Researcher: The target is a RidA family protein with this sequence: MTLERTAVNPVAWSQELGFNQGELVSGETRTLYISGQTAMSAEGRPEHDGDIAAQLALSLDNVEGVLAAAGMSLGNLVRLNVYTTDVDALFPHYGVLAARLAAAAVAPTTTMLQVTRLAVPGQLVELEATAVA

The starting binder is an antibody Fv: VH: QVQLVQSGAEVKKPGASVKVSCKAFGYTFTGYWIHWVRQAPGQGLEWVGWINARNGITRYAQKFQGRVTMTRDTSISTAYMELSRLRSDDTAVYYCARSQLGFFSYMDSWGQGTMVTVSS VL: DIQMTQSPSSVSASVGDRVTIACQASQYIGKMLNWYQQRPGKAPQLLIYAADFLESGVPSRFSGSGSGTDFTLTINSLQPEDFATYYCQQGDFSLPTFGGGTKLEIK

Computed backbone of the complex, before any changes:
């Protein structure tokens, strides 16, 4: 059975923004569920206090680190959840995420939500992801 | 460094078409939108539309719907704007500009502009 | 469509002056407001994005403020290279629109 990933778009507007309404996956042999990643160092210390763009970049680096440890890459992502304490502050820096996903030729289904706070004080953004191979 | 380099000036007659190119350097072309913005002599800036460089999906200002076509060639990192059925009031400098993907567009790099003159 | 109204349409000032340019949106846009500088004969350049974020390489004498519908660009201690036309732009992806511009001239 060969992995197949099919974009499912009964409406087109999300493709203007670089993501699909749905993605149908069949023939996968491995599924990786990735815990929420924030701007934490390898030692578990919060980094980049007050800098949402740098926090987003490091959160994505940490997602990549989990992927790599499982023998996967950003190209294996099928699902991405973005949690932030301030959507208005994050939107100008969405390109940090979008450019890296585009470079990996992947458009995971995506949800972005504003939340009152994240679990680690000072963290402004958290990424939760699912990957398949 | 990020750079957008546009094709040279054009002189056209009313009723003709023009195709302006915009070649991108120094970044991952498919990760961004390319906007087209025009400026008639002595006038302000007017948004024409954008193209998503990855998938080729476009959106045009209503004023240009039916007369403008935006395309791109990802193999040479180049965007194109073609405007048909030219009128004298289409005389303007046409700029391409890059913006991030997303709900909020800001144009962080601009091409040098292409003067298009429409005269009988 | 979101209409952007800039005022004044032109302003005369001297080197060293503090200049303020206003921009008003016809509806709520949060902080999705950008400012561009255009020198004569040149392409526009981004100065400020998201109302108050200074683009890399832009001198600190430029600042932006505002939220909702009313926005301001401020230039402190005006320099000779600042004589240009300034445009605001609301950044809604579906239909970005520009203000009419403010021409800053030497007095």
């Amino acid at each position: 059975m060969t992995l197949e990933r099919t974009a499912v778009n009964p409406v087109a507007w999300s493709q203007e923004l670089g993501f699909n309404q749905g993605e149908l996956v069949s023939g996968e042999t491995r599924t990786l569920y990735i815990s929420g990643q924030t701007a934490m160092s390898a030692e578990g210390r919060p980094e980049h206090d007050g800098d949402i763009a740098a926090q987003l970049a490091l959160s994505l680096d940490n997602v990549e680190g989990v992927l790599a440890a499982a023998g996967m890459s950003l190209g294996n992502l099928v699902r991405l959840n973005v949690y932030t304490t301030d959507v208005d502050a994050l939107f100008p820096h969405y390109g940090v995420l979008a450019a890296r996903l585009a470079a990996a030729a992947v458009a995971p289904t995506t949800t972005m939500l504003q939340v009152t706070r994240l679990a680690v004080p000072g963290q402004l953004v958290e990424l939760e992801a699912t990957a398949v191979a | 460094q990020v750079q957008l380099v546009q094709s040279g000036a054009e002189v056209k007659k009313p009723g003709a078409s023009v195709k302006v190119s915009c070649k991108a350097f120094g970044y991952t072309f498919t990760g961004y939108w390319i906007h087209w913005v025009r400026q008639a002599p002595g006038q302000g800036l007017e948004w024409v539309g954008w193209i998503n460089a990855r998938n080729g999906i476009t959106r045009y200002a209503q004023k240009f719907q039916g007369r403008v076509t935006m395309t791109r060639d990802t193999s040479i990192s180049t965007a194109y704007m073609e405007l048909s059925r030219l009128r004298s009031d289409d005389t303007a400098v046409y700029y391409c500009a890059r913006s991030q993907l997303g709900f909020f567009s800001y144009m962080d790099s601009w091409g040098q502009g292409t003067m298009v003159t429409v005269s009988s | 469509d979101i209409q952007m109204t800039q005022s004044p349409s032109s302003v005369s000032a001297s080197v060293g002056d503090r200049v303020t340019i206003a921009c008003q949106a016809s509806q709520y846009i949060g902080k999705m407001l950008n400012w561009y500088q255009q020198r004569p004969g040149k392409a526009p350049q981004l100065l400020i994005y998201a109302a108050d974020f200074l683009e890399s390489g832009v001198p600190s004498r430029f600042s932006g403020s505002g939220s909702g519908t009313d926005f301001t660009l401020t230039i402190n201690s005006l320099q000779p290279e600042d004589f240009a036309t300034y445009y605001c732009q609301q950044g809604d992806f579906s239909l970005p629109t520009f203000g009419g511009g403010t021409k800053l001239e030497i007095k």

Where do they meet?

Modeller: Mostly along the target's helices and a loop. VH CDR-H2 lies against Q15 and E16, while CDR-H3 covers L17 and the stretch from F91 to A98. Every structure and binding outcome here comes from computation, not experiment. Binder residues carry VH or VL, and the rest belong to the target. Numbering runs sequentially along each chain, without an antibody scheme.

Researcher: The first round is VH G31→D, at a CDR-H1 glycine that only grazes A99 and A102. Does it bind more tightly or more loosely?

Modeller: Far more tightly, by prediction, so it becomes the parent sequence, the base for further mutations. The aspartate rests against A99, VH R54 gains A102 and A103, and VH F103 gains Y94. VH T28 and VH Y32 lose their packing, and VH W33 its hydrogen bond to the E16 backbone. The added side chain may reseat the loops along the helix.

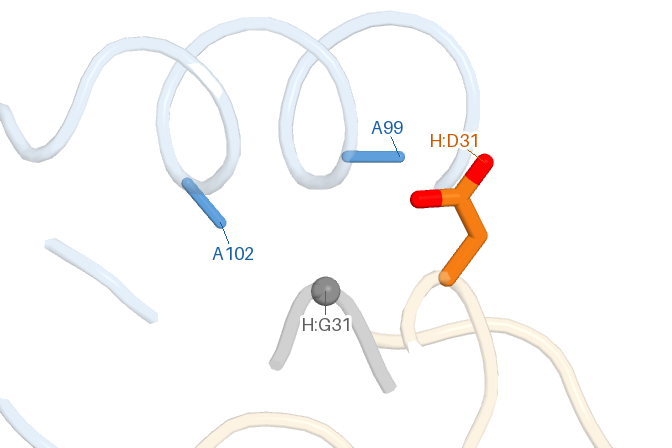
VH G31→D beside A99 and A102, with the old residue gray, the new one orange and the target's residues blue. Here and below, any dashes link polar atoms that lie close in one sampled model; the discussion ignores those that don't recur across predictions.

Researcher: VH G102, in CDR-H3, brushes L17 and Y94. Tell me whether VH G102→A affects binding.

Modeller: It seems to: predicted binding weakens sharply, and no reliable pose emerges. There may be no room for even a methyl group, or the loop may need backbone angles that favor glycine.

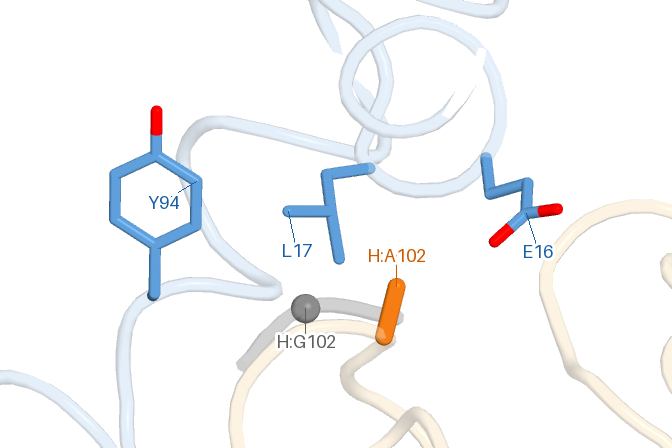
VH G102→A near target E16, L17 and Y94.

Researcher: Take VH G102→E at that glycine, with VH Y106→L and VL Y49→W. Both tyrosines lie against P92, and VH Y106 hydrogen-bonds to its backbone. Does this at least match the parent sequence?

Modeller: No, it is predicted to fall far short, with no trustworthy pose. Losing the glycine could be enough, given the alanine result, but the three effects can't be separated.

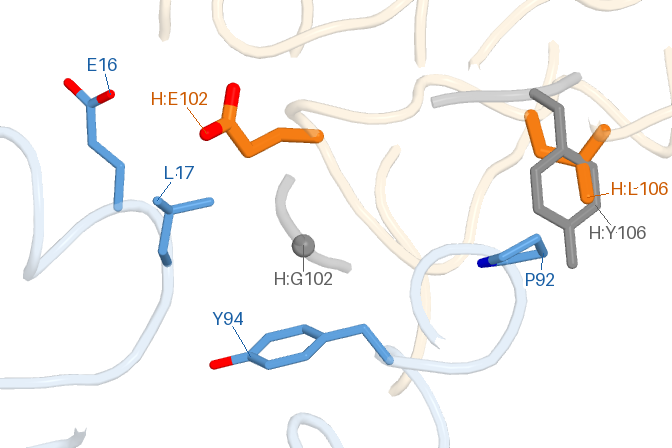
VH G102→E and VH Y106→L, laid onto the earlier design's pose, with target E16, L17, P92 and Y94.

Researcher: VH I57, in CDR-H2, now just skims E16. Is VH I57→H neutral?

Modeller: Yes, about neutral in the predictions, and isoleucine stays. Histidine also skims E16, so this position probably contributes little in this setting.

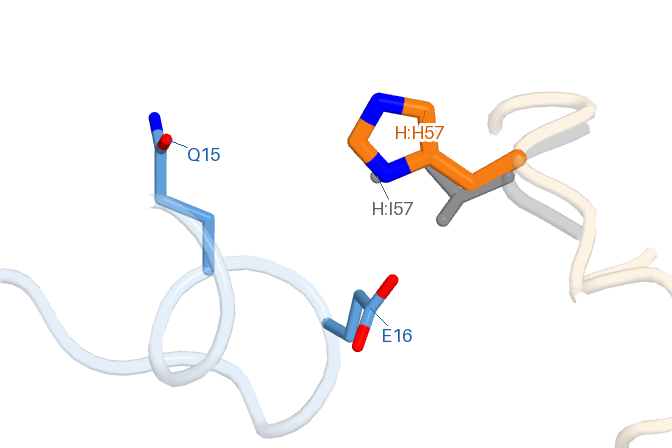
VH I57→H beside target Q15 and E16.

Researcher: VL Y49→L changes the framework tyrosine lying against P92. Tighter or looser?

Modeller: Looser, as modelled. Leucine still reaches P92, so the contacts alone don't explain it. A flat aromatic face may suit the proline ring better than a branched chain does.

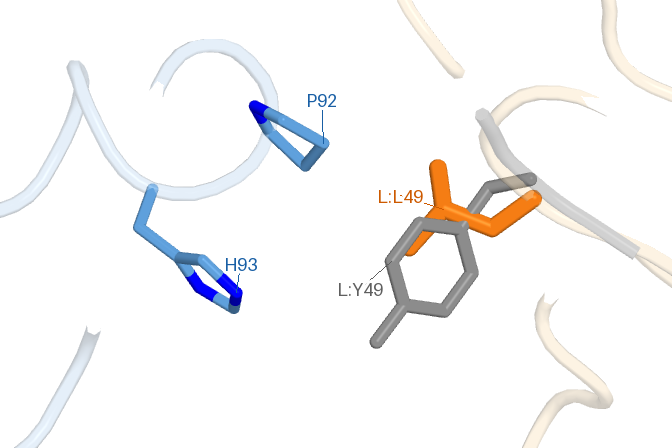
VL Y49→L with target P92 and H93.

Researcher: VL F93, in CDR-L3, leans on L17. Does VL F93→W affect binding?

Modeller: It seems to: computed binding improves, and the mutation joins the parent sequence. Tryptophan keeps L17, reaches W13 and hydrogen-bonds to E16. Its larger ring and its NH donor, which phenylalanine lacks, likely suit this hydrophobic patch with a polar edge.

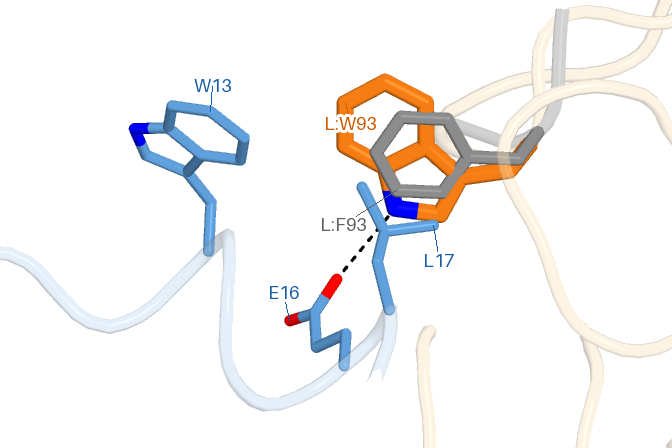
VL F93→W with target W13, E16 and L17.

Researcher: VH Y106→I replaces the CDR-H3 tyrosine that sits on P92 and bonds to its backbone. Is it at least as good as the parent sequence?

Modeller: No, its expected binding falls far short, and its pose is uncertain. Isoleucine has neither a ring nor a hydroxyl, so it probably cannot hold P92 in both ways.

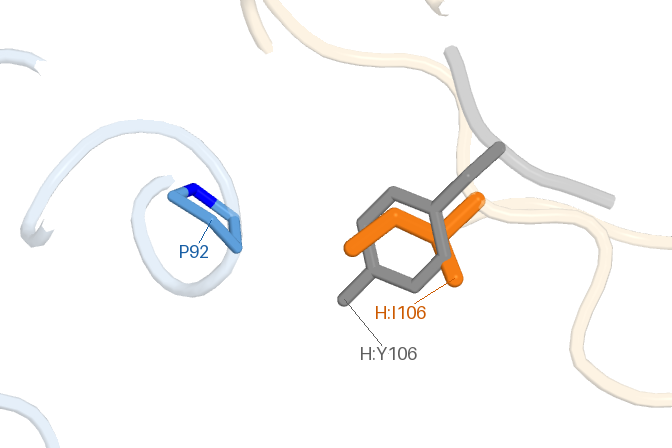
VH Y106→I beside target P92.

Researcher: VL K31, in CDR-L1, lies against D88. Is VL K31→Y a neutral change?

Modeller: No, it is predicted to be very detrimental. Tyrosine still meets D88, and VH L101 even gains A99, so lost contact isn't the explanation. I infer that a positive charge beside the acidic D88 matters.

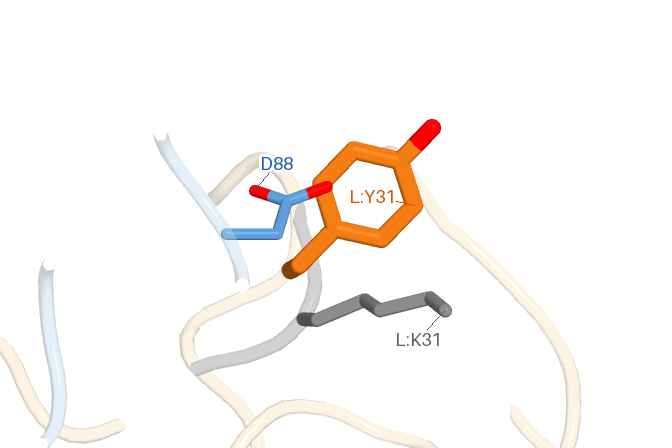
VL K31→Y beside target D88.

Researcher: VH L101, in CDR-H3, rests on A98. Does VH L101→D tighten or loosen binding?

Modeller: It loosens modelled binding greatly. Aspartate still touches A98 and VH W33 gains L17, but VH R54 loses A103 and VH Q100 loses its hydrogen bond to the Y94 backbone. A carboxylate is probably costly to bury against this alanine-rich helix face.

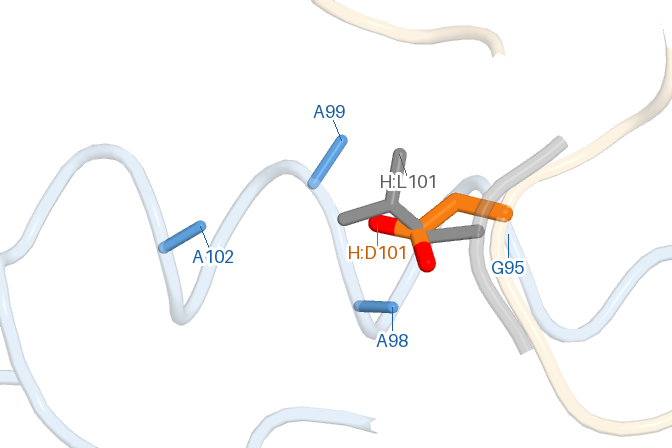
VH L101→D with target G95, A98, A99 and A102.

Researcher: Does VH L101→W, at that same contact with A98, make a difference?

Modeller: Apparently so: predicted binding is much weaker, with no dependable pose. Hydrophobicity alone seems insufficient, and tryptophan may be too bulky to fit against the helix.

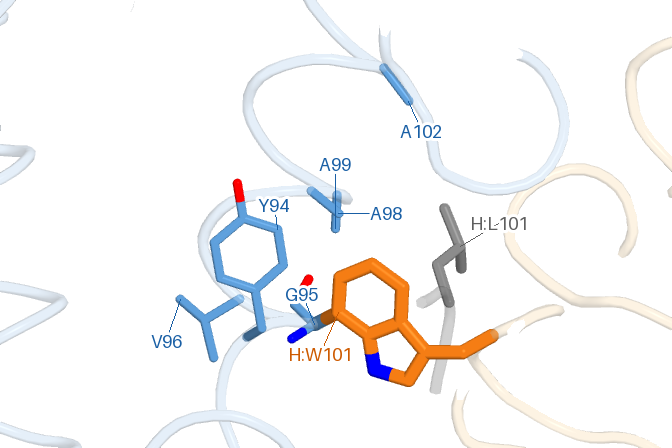
VH L101→W near target Y94, G95, A98 and A99.

Researcher: This round combines VH R54→F, VH F104→W and VL W93→Y. The arginine touches A102 and A103, the phenylalanine F91 and P92, and the tryptophan W13, L17 and E16. Does it hold level with the parent sequence?

Modeller: No, computed binding falls far below it. VH W104 adds D88 and VH W33 gains L17, but VH F54 keeps only A102, and VL Y93 only L17. VH F103 also loses Y94, and VL M32 loses F91. Giving up the tryptophan's reach and hydrogen bond plausibly contributes, though no mutation is isolated.

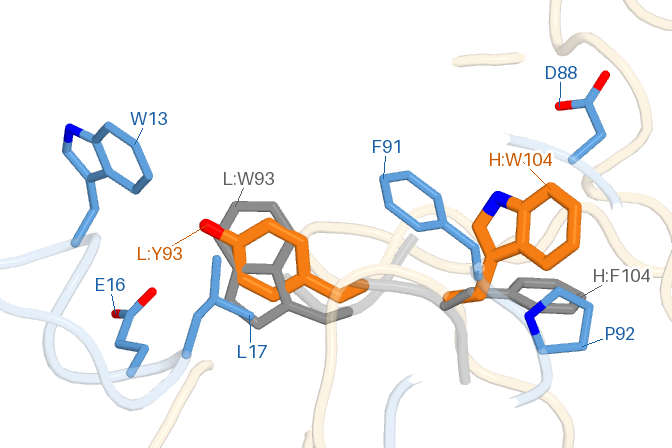
VL W93→Y and VH F104→W with target W13, E16, L17, D88, F91 and P92.

Researcher: Consider VH D31→M, VH F104→Y and VL W93→V. The old residues contact A99, the F91 and P92 pair, and the W13, E16 and L17 patch, respectively. Is that combination neutral?

Modeller: No, it is strongly detrimental by prediction, and there is no credible pose to inspect. It replaces two residues that helped earlier, which may explain the drop, but each mutation's share is unknown.

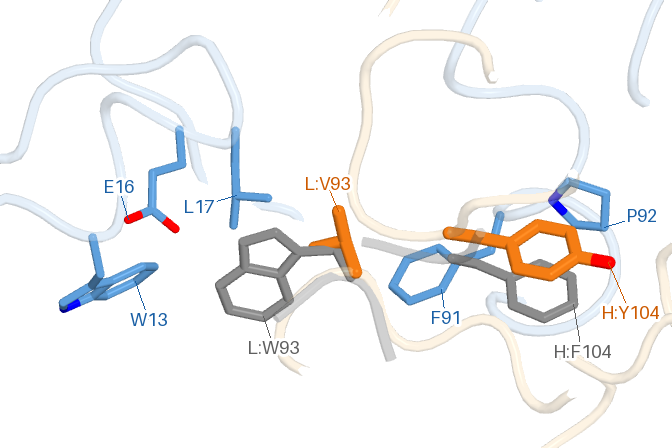
VH F104→Y and VL W93→V with target W13, E16, L17, F91 and P92.

Researcher: What about VH R54→K, VH L101→F and VH Y106→I together? The arginine meets A102 and A103, the leucine A98, and the tyrosine P92. Is binding tighter or looser?

Modeller: Much looser, the predictions say, and the pose is unresolved. VH Y106→I does similar damage alone, so this says little about the other two.

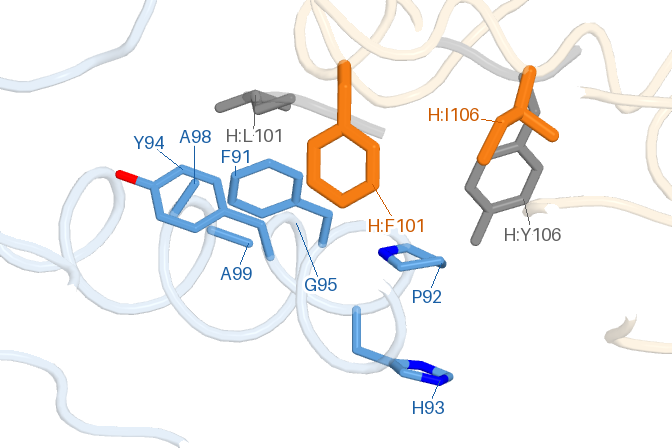
VH L101→F and VH Y106→I near target F91, P92, Y94 and A98.

Researcher: VL M32, in CDR-L1, presses against F91. Tell me whether VL M32→A affects binding.

Modeller: It seems to: modelled binding weakens. Alanine makes no lasting target contact, presumably because it is too short to reach the ring that methionine's flexible chain covers.

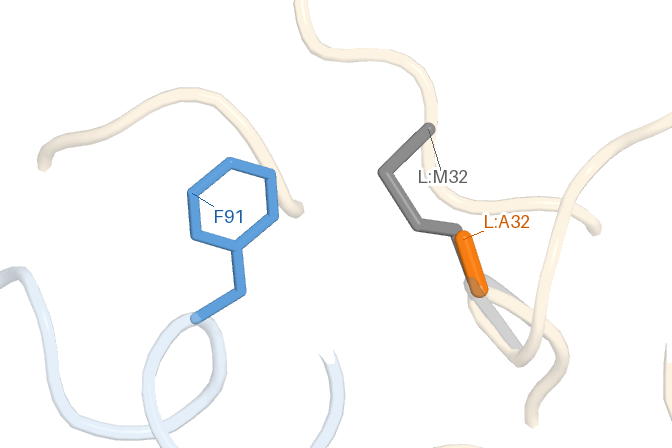
VL M32→A beside target F91.

Researcher: Now take VH W33→R, VH R54→N and VL F53→S. The CDR-H1 tryptophan only grazes E16 and L17, the CDR-H2 arginine lies on A102 and A103, and the CDR-L2 phenylalanine has no consistent contact. Does this clear the bar set by the parent sequence?

Modeller: Yes, it is predicted to surpass it, and all three are carried forward. VH R33 hydrogen-bonds to the E16 backbone, VH N54 keeps A102, and VL S53 still has no stable contact. Elsewhere, VH I57 gains Q15, VH F103 gains M112, and VL A50 gains P92. A flexible, positive donor may suit the area around E16, but the credit belongs to the set.

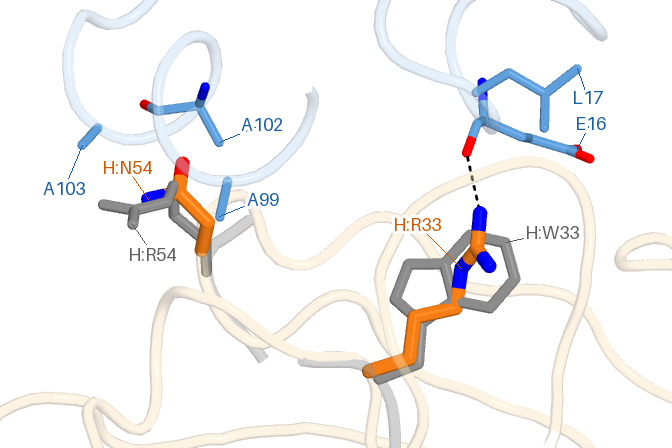
VH R54→N and VH W33→R with target E16, L17, A99, A102 and A103.

Researcher: VH F103, in CDR-H3, touches L17, F91, Y94 and M112. Is VH F103→E neutral?

Modeller: No, it is highly detrimental to predicted binding, and no convincing pose remains. Glutamate would likely put a charge into a hydrophobic pocket while removing the ring that fills it.

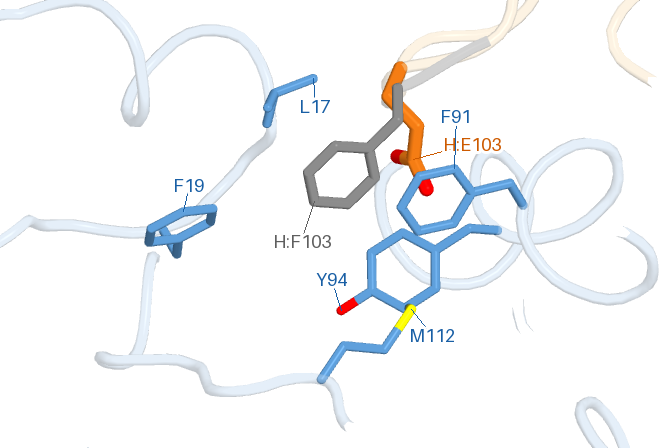
VH F103→E among target L17, F19, F91, Y94 and M112.

Researcher: Which design ranks best overall?

Modeller: The one carrying VH G31→D, VH W33→R, VH R54→N, VL F53→S and VL F93→W. It is predicted to bind far better than the start, with a confidently modelled interface.

Its sequence is: VH: QVQLVQSGAEVKKPGASVKVSCKAFGYTFTDYRIHWVRQAPGQGLEWVGWINANNGITRYAQKFQGRVTMTRDTSISTAYMELSRLRSDDTAVYYCARSQLGFFSYMDSWGQGTMVTVSS VL: DIQMTQSPSSVSASVGDRVTIACQASQYIGKMLNWYQQRPGKAPQLLIYAADSLESGVPSRFSGSGSGTDFTLTINSLQPEDFATYYCQQGDWSLPTFGGGTKLEIK

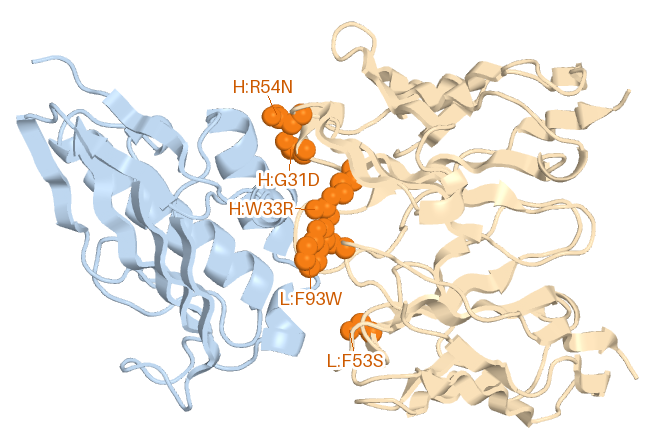
The whole final complex, with the target pale blue, the binder pale orange and side chains that differ from the start as orange spheres.

Researcher: What does this target want from a binder?

Modeller: The predictions favor a closely fitted CDR-H3: an aromatic VH F103 in the hydrophobic pocket, glycine at VH 102, a moderately sized nonpolar VH L101 on A98, and the ring and hydroxyl of VH Y106 at P92. VH Q100 bonds to the target backbone and VH F104 covers F91 and P92, though neither is varied alone.

Around that core, they favor aspartate over glycine at VH 31, a positive VL K31 by D88, a long VL M32 on F91 and an aromatic VL Y49 on P92. The helix from W13 to L17 suits tryptophan at VL 93, and in the best design VH R33 bonds to the E16 backbone while VH R59 forms a salt bridge with its side chain.

They argue against acids at VH 101 or VH 103, extra bulk at VH 101 or VH 102, and aliphatic replacements for the tyrosines around P92.